The target is a glutaredoxin family protein from a Chloroflexota bacterium, or possibly one domain of that protein.

Target sequence: MIRVRLMARPDCGLCDEALGALRRLSRRTSLDIERVDVTRDPDLLGRYLVRVPVLVVGGAELDAAGIDDAAIGRWLDEVAG

The starting binder is an antibody Fv: VH: DVQLQESGPSLVKPSQTLSLTCSVTGDSITSDIWSWIRKFPGNRLEYMGYVSSSGKTYYNPSLKSRISITRDTSKNQYYLDLNSVTTEDTATYYCANLLLEYWGQGTLVTVSA VL: DIVLTQSPATLSVTPGNSVSLSCRASQSILDLLHWYQQKSHESPRLLIKYASTRASGIPSRFRGRGRGTRFRLSINSVETEDFGMYFCQQLYPLPFTFGGGTKLEIK

In silico complex, binder last:
Amino acid sequence: MIRVRLMARPDCGLCDEALGALRRLSRRTSLDIERVDVTRDPDLLGRYLVRVPVLVVGGAELDAAGIDDAAIGRWLDEVAG
Amino acid sequence: DVQLQESGPSLVKPSQTLSLTCSVTGDSITSDIWSWIRKFPGNRLEYMGYVSSSGKTYYNPSLKSRISITRDTSKNQYYLDLNSVTTEDTATYYCANLLLEYWGQGTLVTVSA
Amino acid sequence: DIVLTQSPATLSVTPGNSVSLSCRASQSILDLLHWYQQKSHESPRLLIKYASTRASGIPSRFRGRGRGTRFRLSINSVETEDFGMYFCQQLYPLPFTFGGGTKLEIK
Repeated sequence: MIRVRLMARPDCGLCDEALGALRRLSRRTSLDIERVDVTRDPDLLGRYLVRVPVLVVGGAELDAAGIDDAAIGRWLDEVAG
Repeated sequence: DVQLQESGPSLVKPSQTLSLTCSVTGDSITSDIWSWIRKFPGNRLEYMGYVSSSGKTYYNPSLKSRISITRDTSKNQYYLDLNSVTTEDTATYYCANLLLEYWGQGTLVTVSA
Repeated sequence: DIVLTQSPATLSVTPGNSVSLSCRASQSILDLLHWYQQKSHESPRLLIKYASTRASGIPSRFRGRGRGTRFRLSINSVETEDFGMYFCQQLYPLPFTFGGGTKLEIK
């Protein structure tokens, strides 16, 4: 079980695409996906607003705008490893 | 539906503290981050700062130590205090949420001797 | 602070015609820009979120576009209720800043 946080904001098409990619990947990898609204926390806002979508597993981050399912999957394998 | 309403004095003398209240209805004040904005004569808008759901604050450096934003969760209100005002602080003051999606009606505060 | 420069300062238009308002940022702000309308004696009304997404209840004649440093608000077939001030506002970094506004007035 890999706990993945998706740093996102409302009204973000790229964030929706990243969530879709994670849901497709969850068919073959056990994922616990949490979508985090960065606009509700000042520290997250400052760190992530210009970067969303960002995937976070433990201390590792991946800037996921426009990144395909395979690249996300490879990253998840690396950080869970 | 979230509604915001500013209240407070319309006239403040120079060197005094301008104190305003924002009353929030339709949501708990702990559910969002709440801002103050002002609009000067001549249509210049200035973001003043916020108070977060956890009580953390941000203040525009242009206002530095003159500004304080506080809240009272039992009254579902948050407040602006701006001390040591001058005539240059004459403006219409607005409360809003962080992303400035919901605005109060605005209240004109005149600073005059 | 990010400087937002709006042009023109005043735009005169006959109802039924279309207009385009400009907002330029002093550095890239990606798509992190809101547009507001403000009529006399009213509070600002959010029109466009994140450069291009219409806020709830905003007519389709309002369209936003842009990314980086150059942004435009278009109003197709201006209606009489559209006259007033228009402001752009950037969402990153703090402090949030506003453009000086464009006044849309009847020709």

The site combines a loop bearing Arg9, Pro10 and Asp11 with a mostly helical stretch from Thr39 to Val50. Binder residues are marked VH or VL throughout, and unmarked residues are the target's. Numbering runs sequentially along each chain rather than following an antibody scheme.

All structures and binding effects here are computed predictions, not experimental findings. Each round alters the working design, meaning the best so far, and is compared with it.

## Round 1: VL Tyr50

What is the predicted effect of VL Tyr50Trp on binding? Strongly positive, and the swap is carried forward. In CDR-L2, the tyrosine lies against Arg9 and Asp11, and tryptophan keeps the same partners. Its broader ring probably covers this loop better and offers the arginine a larger aromatic face.

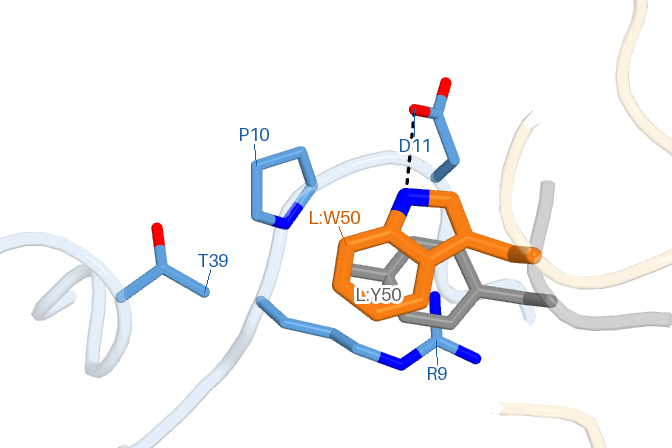
VL Tyr50Trp near Arg9, Pro10, Asp11 and Thr39, with the old side chain gray, the new one orange and target residues blue. The close-ups each come from a single predicted structure, whose polar contacts are dashed; the description keeps to bonds found in a majority of the models.

## Round 2: VH Lys56

Is VH Lys56Asn expected to improve, impair or maintain binding? It likely impairs it severely. This CDR-H2 lysine forms a salt bridge with Asp43, and with asparagine the complex cannot be modelled confidently. A shorter, neutral side chain presumably lacks both the reach and the charge to hold the aspartate.

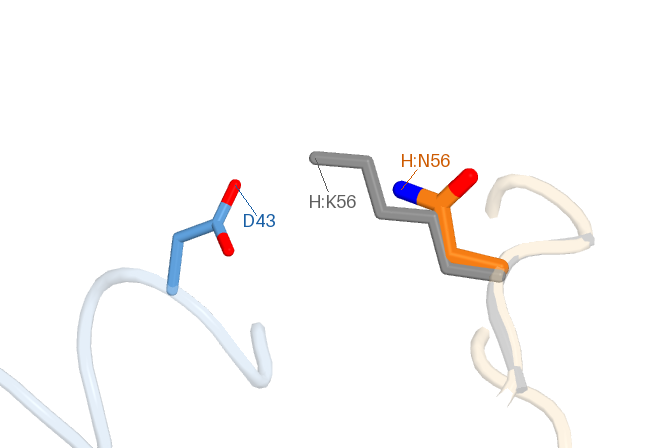
VH Lys56Asn with the target's Asp43.

## Round 3: VH Ser52

Is predicted binding diminished in the VH Ser52Asn variant? Yes, greatly. The CDR-H2 serine sits against Pro42, while the asparagine variant finds no reliable placement on the target. The space beside the proline may simply be too tight for an amide.

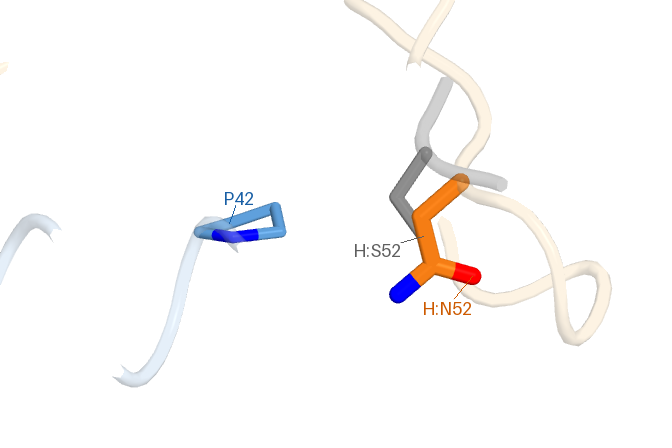
VH Ser52Asn beside Pro42.

## Round 4: VH Ser53

Is modelled binding better after VH Ser53Asn, or not? No, it is worse. The serine, also in CDR-H2, only grazes Arg40, whereas asparagine hydrogen-bonds to that residue's backbone. The contacts do not explain the loss, but they show that an added hydrogen bond need not improve a design.

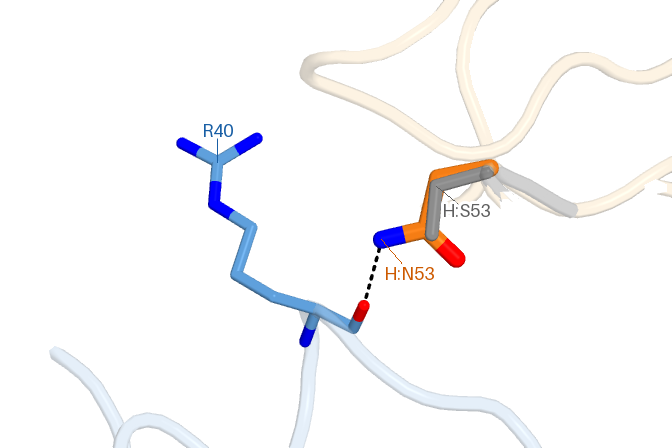
VH Ser53Asn next to Arg40.

## Round 5: VL Leu32

Does the VL Leu32Met variant show higher predicted affinity than the working design? No, the two are comparable, and leucine stays. In CDR-L1, leucine rests on Leu49, and the longer methionine reaches Val50 too. Elsewhere, VH Leu98 meets Leu45, and VL Trp50 hydrogen-bonds to the Pro10 backbone. This greasy patch seems to accept either side chain, with no net reward for the extra contacts.

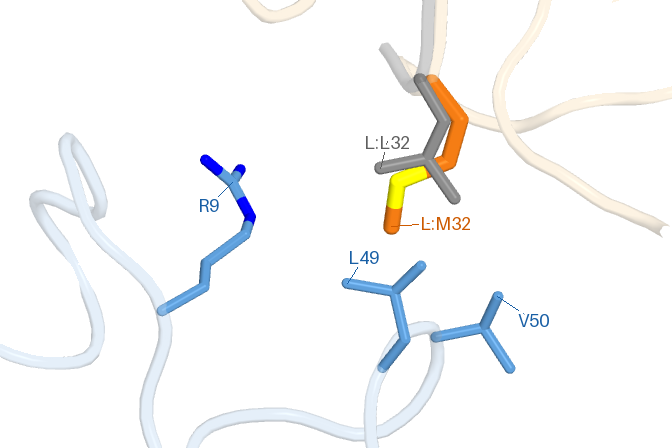
VL Leu32Met among Arg9, Leu49 and Val50.

## Round 6: VH Leu99

Is the VH Leu99Ile variant predicted to be a stronger or weaker binder? Much weaker. The CDR-H3 leucine nestles against Thr39, but with isoleucine no dependable complex emerges. The two are equally large and both nonpolar, so shape is the likely cause: isoleucine branches closer to the backbone.

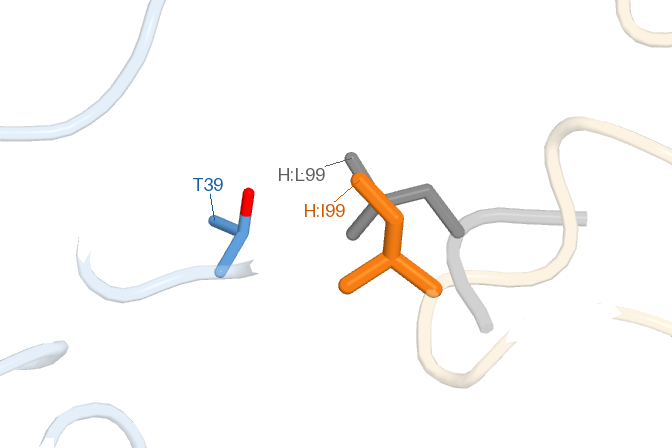
VH Leu99Ile with Thr39.

## Round 7: VL Lys49

How does VL Lys49Tyr affect computed binding? Very negatively. Although it belongs to the framework, this lysine makes a salt bridge with Asp11. Tyrosine leaves the binding mode uncertain, plausibly because a bulky neutral ring cannot replace the charge pair.

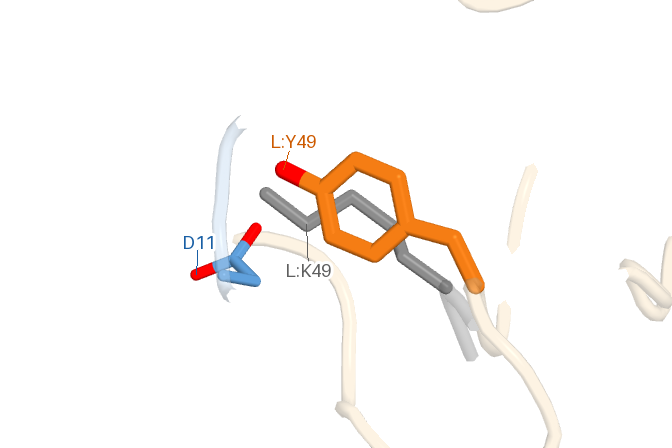
VL Lys49Tyr and the target's Asp11.

## Round 8: VH Leu99 with VL Leu30, Asp31 and Tyr92

Should VH Leu99Glu, together with VL Leu30Pro, Asp31Glu and Tyr92Phe, improve, impair or maintain binding? The set is predicted to impair it badly. Beforehand, VH Leu99 touches Thr39, VL Leu30 touches Val50, VL Asp31 pairs with Arg9, and VL Tyr92 covers Leu49 and Val50. Afterwards, the Fv cannot be placed with confidence. A charge at a nonpolar position or a proline in CDR-L1 could be responsible, but no swap is isolated.

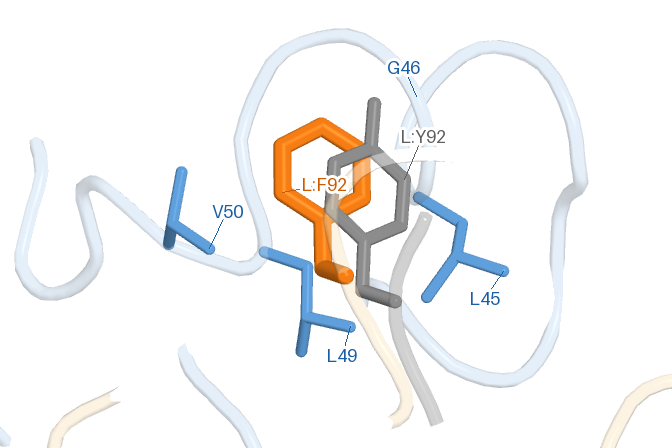
VL Tyr92Phe near Leu45, Gly46, Leu49 and Val50.

## Round 9: VL Tyr92

Does VL Tyr92His diminish predicted binding? No, it enhances it, and histidine joins the working design. In CDR-L3, tyrosine spans Leu49 and Val50, while histidine keeps only Val50. Meanwhile, VL Trp50 gains a hydrogen bond to the Pro10 backbone. The smaller ring may let VL settle more comfortably, though that bond also appears in round 5 without benefit and is unlikely to be the whole explanation.

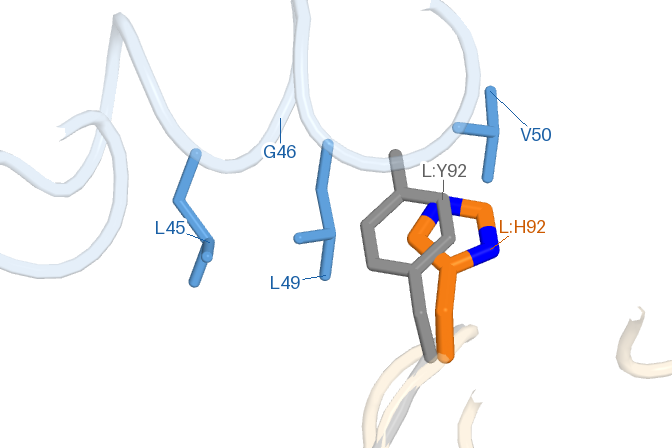
VL Tyr92His alongside Leu45, Gly46, Leu49 and Val50.

## Round 10: VH Ser31, Asp32 and Tyr50 with VL Leu30

Is computed binding better after VH Ser31Ile, Asp32Glu and Tyr50Lys plus VL Leu30Tyr? No, it is far worse. In the working design's CDR-H1, VH Ser31 makes a backbone hydrogen bond to Arg40, which VH Asp32 only brushes. VH Tyr50 in CDR-H2 lies on Pro42, and VL Leu30 on Val50. The variant has no trustworthy docked arrangement. Added bulk or the loss of the ring over Pro42 might account for this, but the effects cannot be separated.

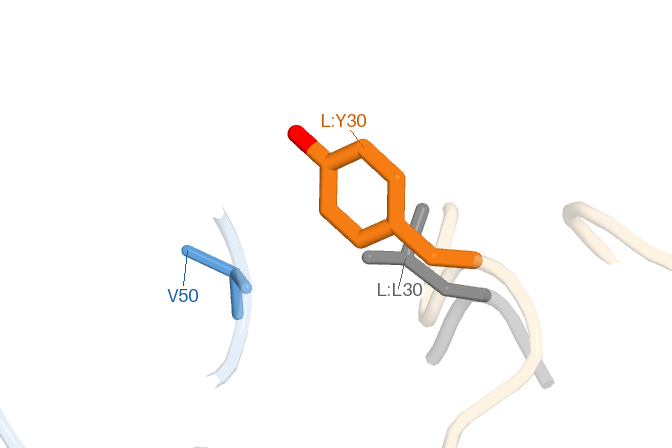
VL Leu30Tyr by Val50.

## Round 11: VH Ser31 and Tyr50 with VL Leu30 and Pro93

Do VH Ser31Gly and Tyr50Phe, combined with VL Leu30Ile and Pro93Gly, enhance predicted affinity? Yes, and all four are carried forward. VH Gly31 keeps the hydrogen bond to Arg40, which uses the backbone and needs no side chain. VH Phe50 still lies on Pro42, and VL Ile30 on Val50. VL position 93, in CDR-L3, has no lasting target contact before or after.

Nearby, VH Leu98 gains contact with Thr39, and VL Leu32 with Val50. The conservative swaps and more flexible glycines may together allow closer packing, but none can take the credit alone.

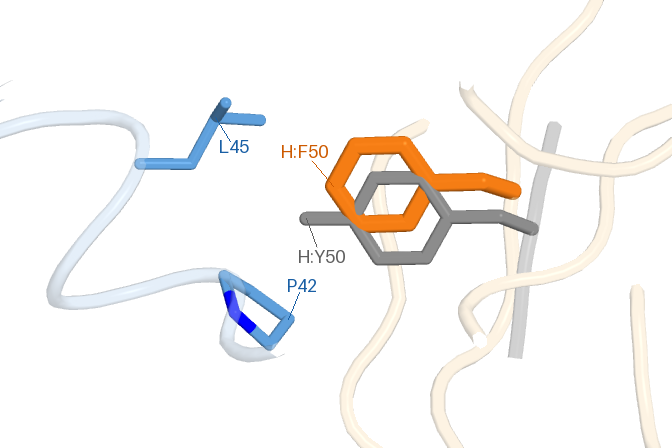
VH Tyr50Phe with Pro42 and Leu45.

## Round 12: VH Phe50

Is VH Phe50Thr expected to make a stronger or weaker binder? A far weaker one. Phenylalanine lies against Pro42, whereas threonine keeps no consistent contact with the target. Aromatic faces pair well with proline rings, and threonine is probably too short to fill that role.

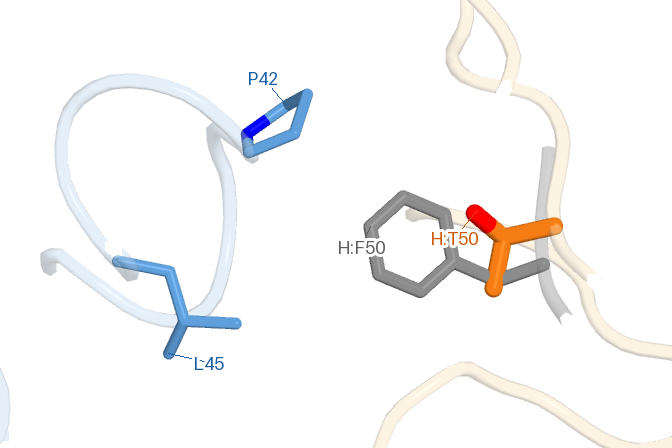
VH Phe50Thr near Pro42 and Leu45.

## Round 13: VH Leu99

What does VH Leu99Pro do to modelled binding? The effect is strongly negative. Proline gives up the leucine's contact with Thr39, and neighbouring VH Leu98 loses both Thr39 and Leu45. VL Trp50 now touches Thr39, without making up the loss. Proline's constrained backbone likely reshapes CDR-H3, spreading the damage beyond one position.

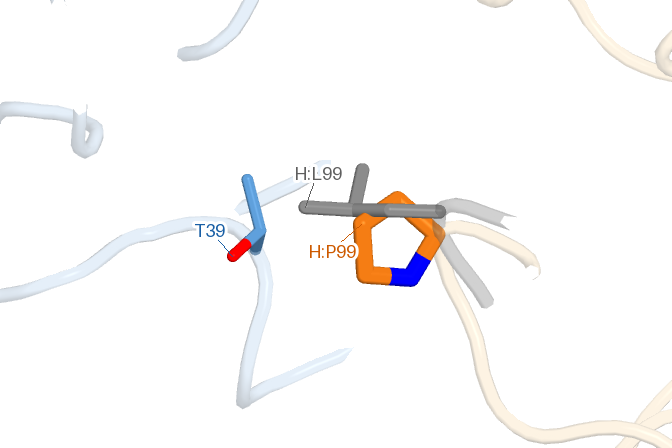
VH Leu99Pro beside Thr39.

## Round 14: VH Leu99

Is VH Leu99Tyr predicted to improve, impair or maintain binding? It likely impairs it sharply. Where leucine fits against Thr39, tyrosine yields no convincing complex. Taken with isoleucine and proline, this suggests a space that suits leucine's particular shape and has little room for a large ring.

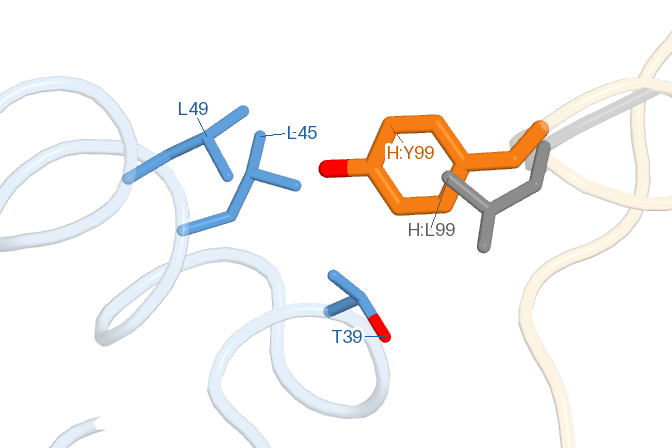
VH Leu99Tyr among Thr39, Leu45 and Leu49.

## Round 15: VH Phe50

Is expected binding diminished by VH Phe50Ser? Yes, heavily. The phenyl ring that covers Pro42 is gone, and the Fv's position on the target becomes uncertain. As with threonine, a small polar side chain seems unable to supply the missing surface.

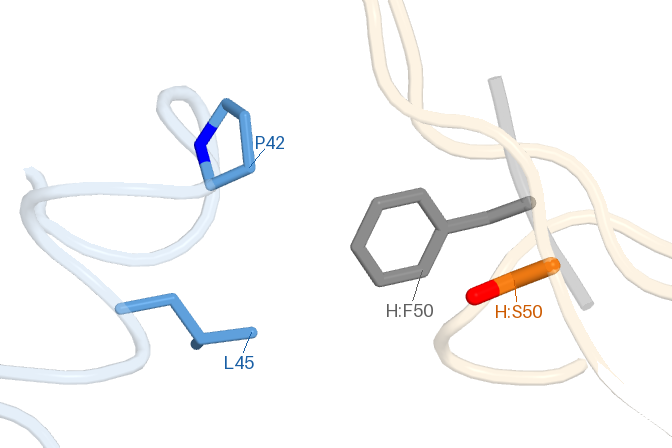
VH Phe50Ser with Pro42 and Leu45.

## Round 16: VH Ile33

Is predicted binding better after VH Ile33Met, or not? It is worse. Both side chains touch Arg40, Asp41 and Pro42 from CDR-H1, so the contacts alone do not show why. Compact isoleucine may fit this turn more snugly, while flexible methionine has more freedom to lose on binding.

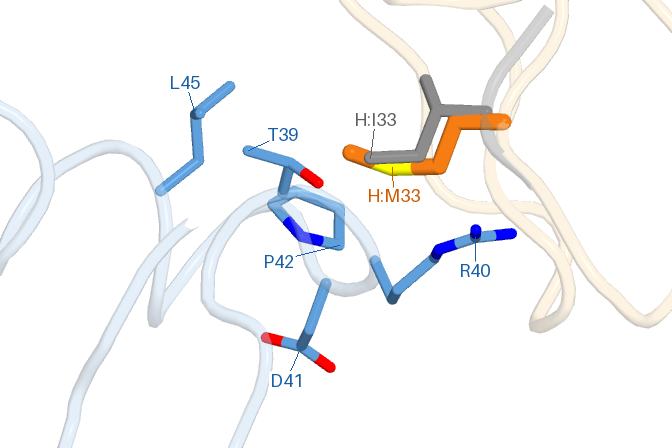
VH Ile33Met amid Thr39, Arg40, Asp41, Pro42 and Leu45.

## Round 17: VH Phe50

Does the VH Phe50His variant show enhanced computed affinity? No, it is much diminished. Histidine only skims Pro42, where phenylalanine packs against it. Aromatic character alone appears insufficient: the position seems to need the larger, less polar six-membered ring shared by phenylalanine and tyrosine.

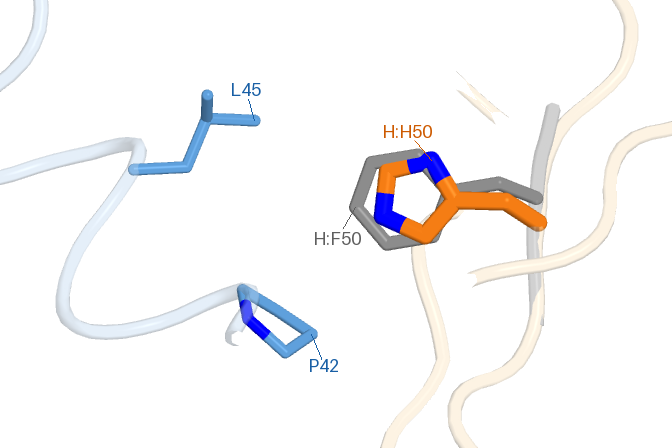
VH Phe50His near Pro42 and Leu45.

## Round 18: VH Leu98 and Leu99 with VL Asp31 and Trp50

Do VH Leu98Ser and Leu99Pro, along with VL Asp31Leu and Trp50Tyr, give a stronger or weaker predicted binder? A much weaker one, with no credible bound structure. The swaps remove the CDR-H3 leucines that cover Thr39 and Leu45, the aspartate paired with Arg9, and the tryptophan that lies along Arg9 and Asp11 and bonds to Pro10. VH Leu99Pro is damaging alone, and VL Trp50Tyr reverses the gain of round 1, so the shares of the other two are unknown.

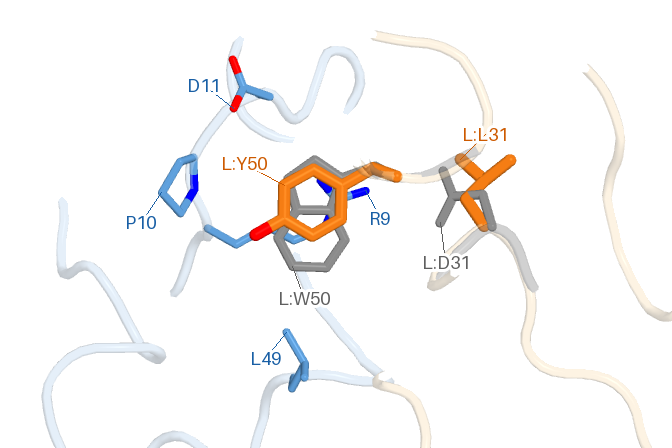
VL Trp50Tyr and Asp31Leu with Arg9, Pro10, Asp11 and Leu49, the variant laid onto the earlier design's pose.

## The resulting design

The best design overall is that of round 11, carrying VH Ser31Gly and Tyr50Phe with VL Leu30Ile, Tyr50Trp, Tyr92His and Pro93Gly. It is predicted to bind far better than the starting Fv, and its interface is modelled with confidence.

Its sequence: VH: DVQLQESGPSLVKPSQTLSLTCSVTGDSITGDIWSWIRKFPGNRLEYMGFVSSSGKTYYNPSLKSRISITRDTSKNQYYLDLNSVTTEDTATYYCANLLLEYWGQGTLVTVSA VL: DIVLTQSPATLSVTPGNSVSLSCRASQSIIDLLHWYQQKSHESPRLLIKWASTRASGIPSRFRGRGRGTRFRLSINSVETEDFGMYFCQQLHGLPFTFGGGTKLEIK

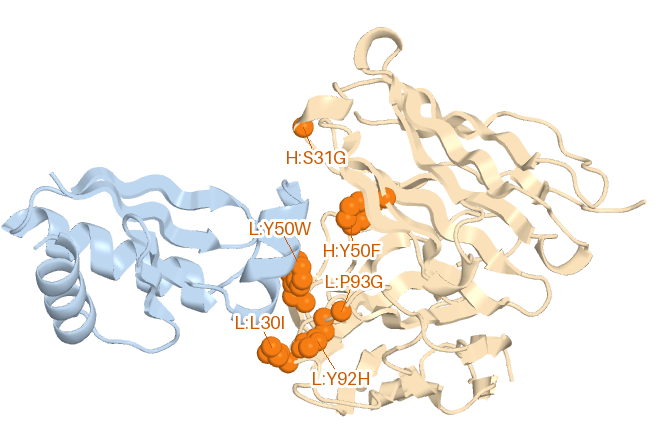
The whole final complex, with the target pale blue, the binder pale orange and side chains that differ from the start as orange spheres.

At the loop from Arg9 to Asp11, the predictions favor a broad tryptophan ring at VL 50, flanked by complementary charges: VL Lys49 for Asp11 and VL Asp31 for Arg9, though the aspartate is never tested alone.

From Thr39 to Leu45, they favor close fit. Thr39 and Leu45 are covered by the leucines at VH 98 and 99, with leucine preferred to every alternative tried at 99. Pro42 suits phenylalanine or tyrosine at VH 50, isoleucine at VH 33 and a small serine at VH 52. Asp43 calls for the positive charge of VH Lys56, while Arg40 is held by VH Asp32 and the backbone of VH 31.

Leu49 and Val50 look more accommodating, taking leucine or isoleucine at VL 30, leucine or methionine at VL 32, and histidine in preference to tyrosine at VL 92.

The predictions argue against removing either lysine's charge, placing small or polar residues at VH 50, reshaping VH 99, or enlarging the serines at VH 52 and 53 to asparagine. Across this site, they favor well-matched shape and charge over merely adding contacts.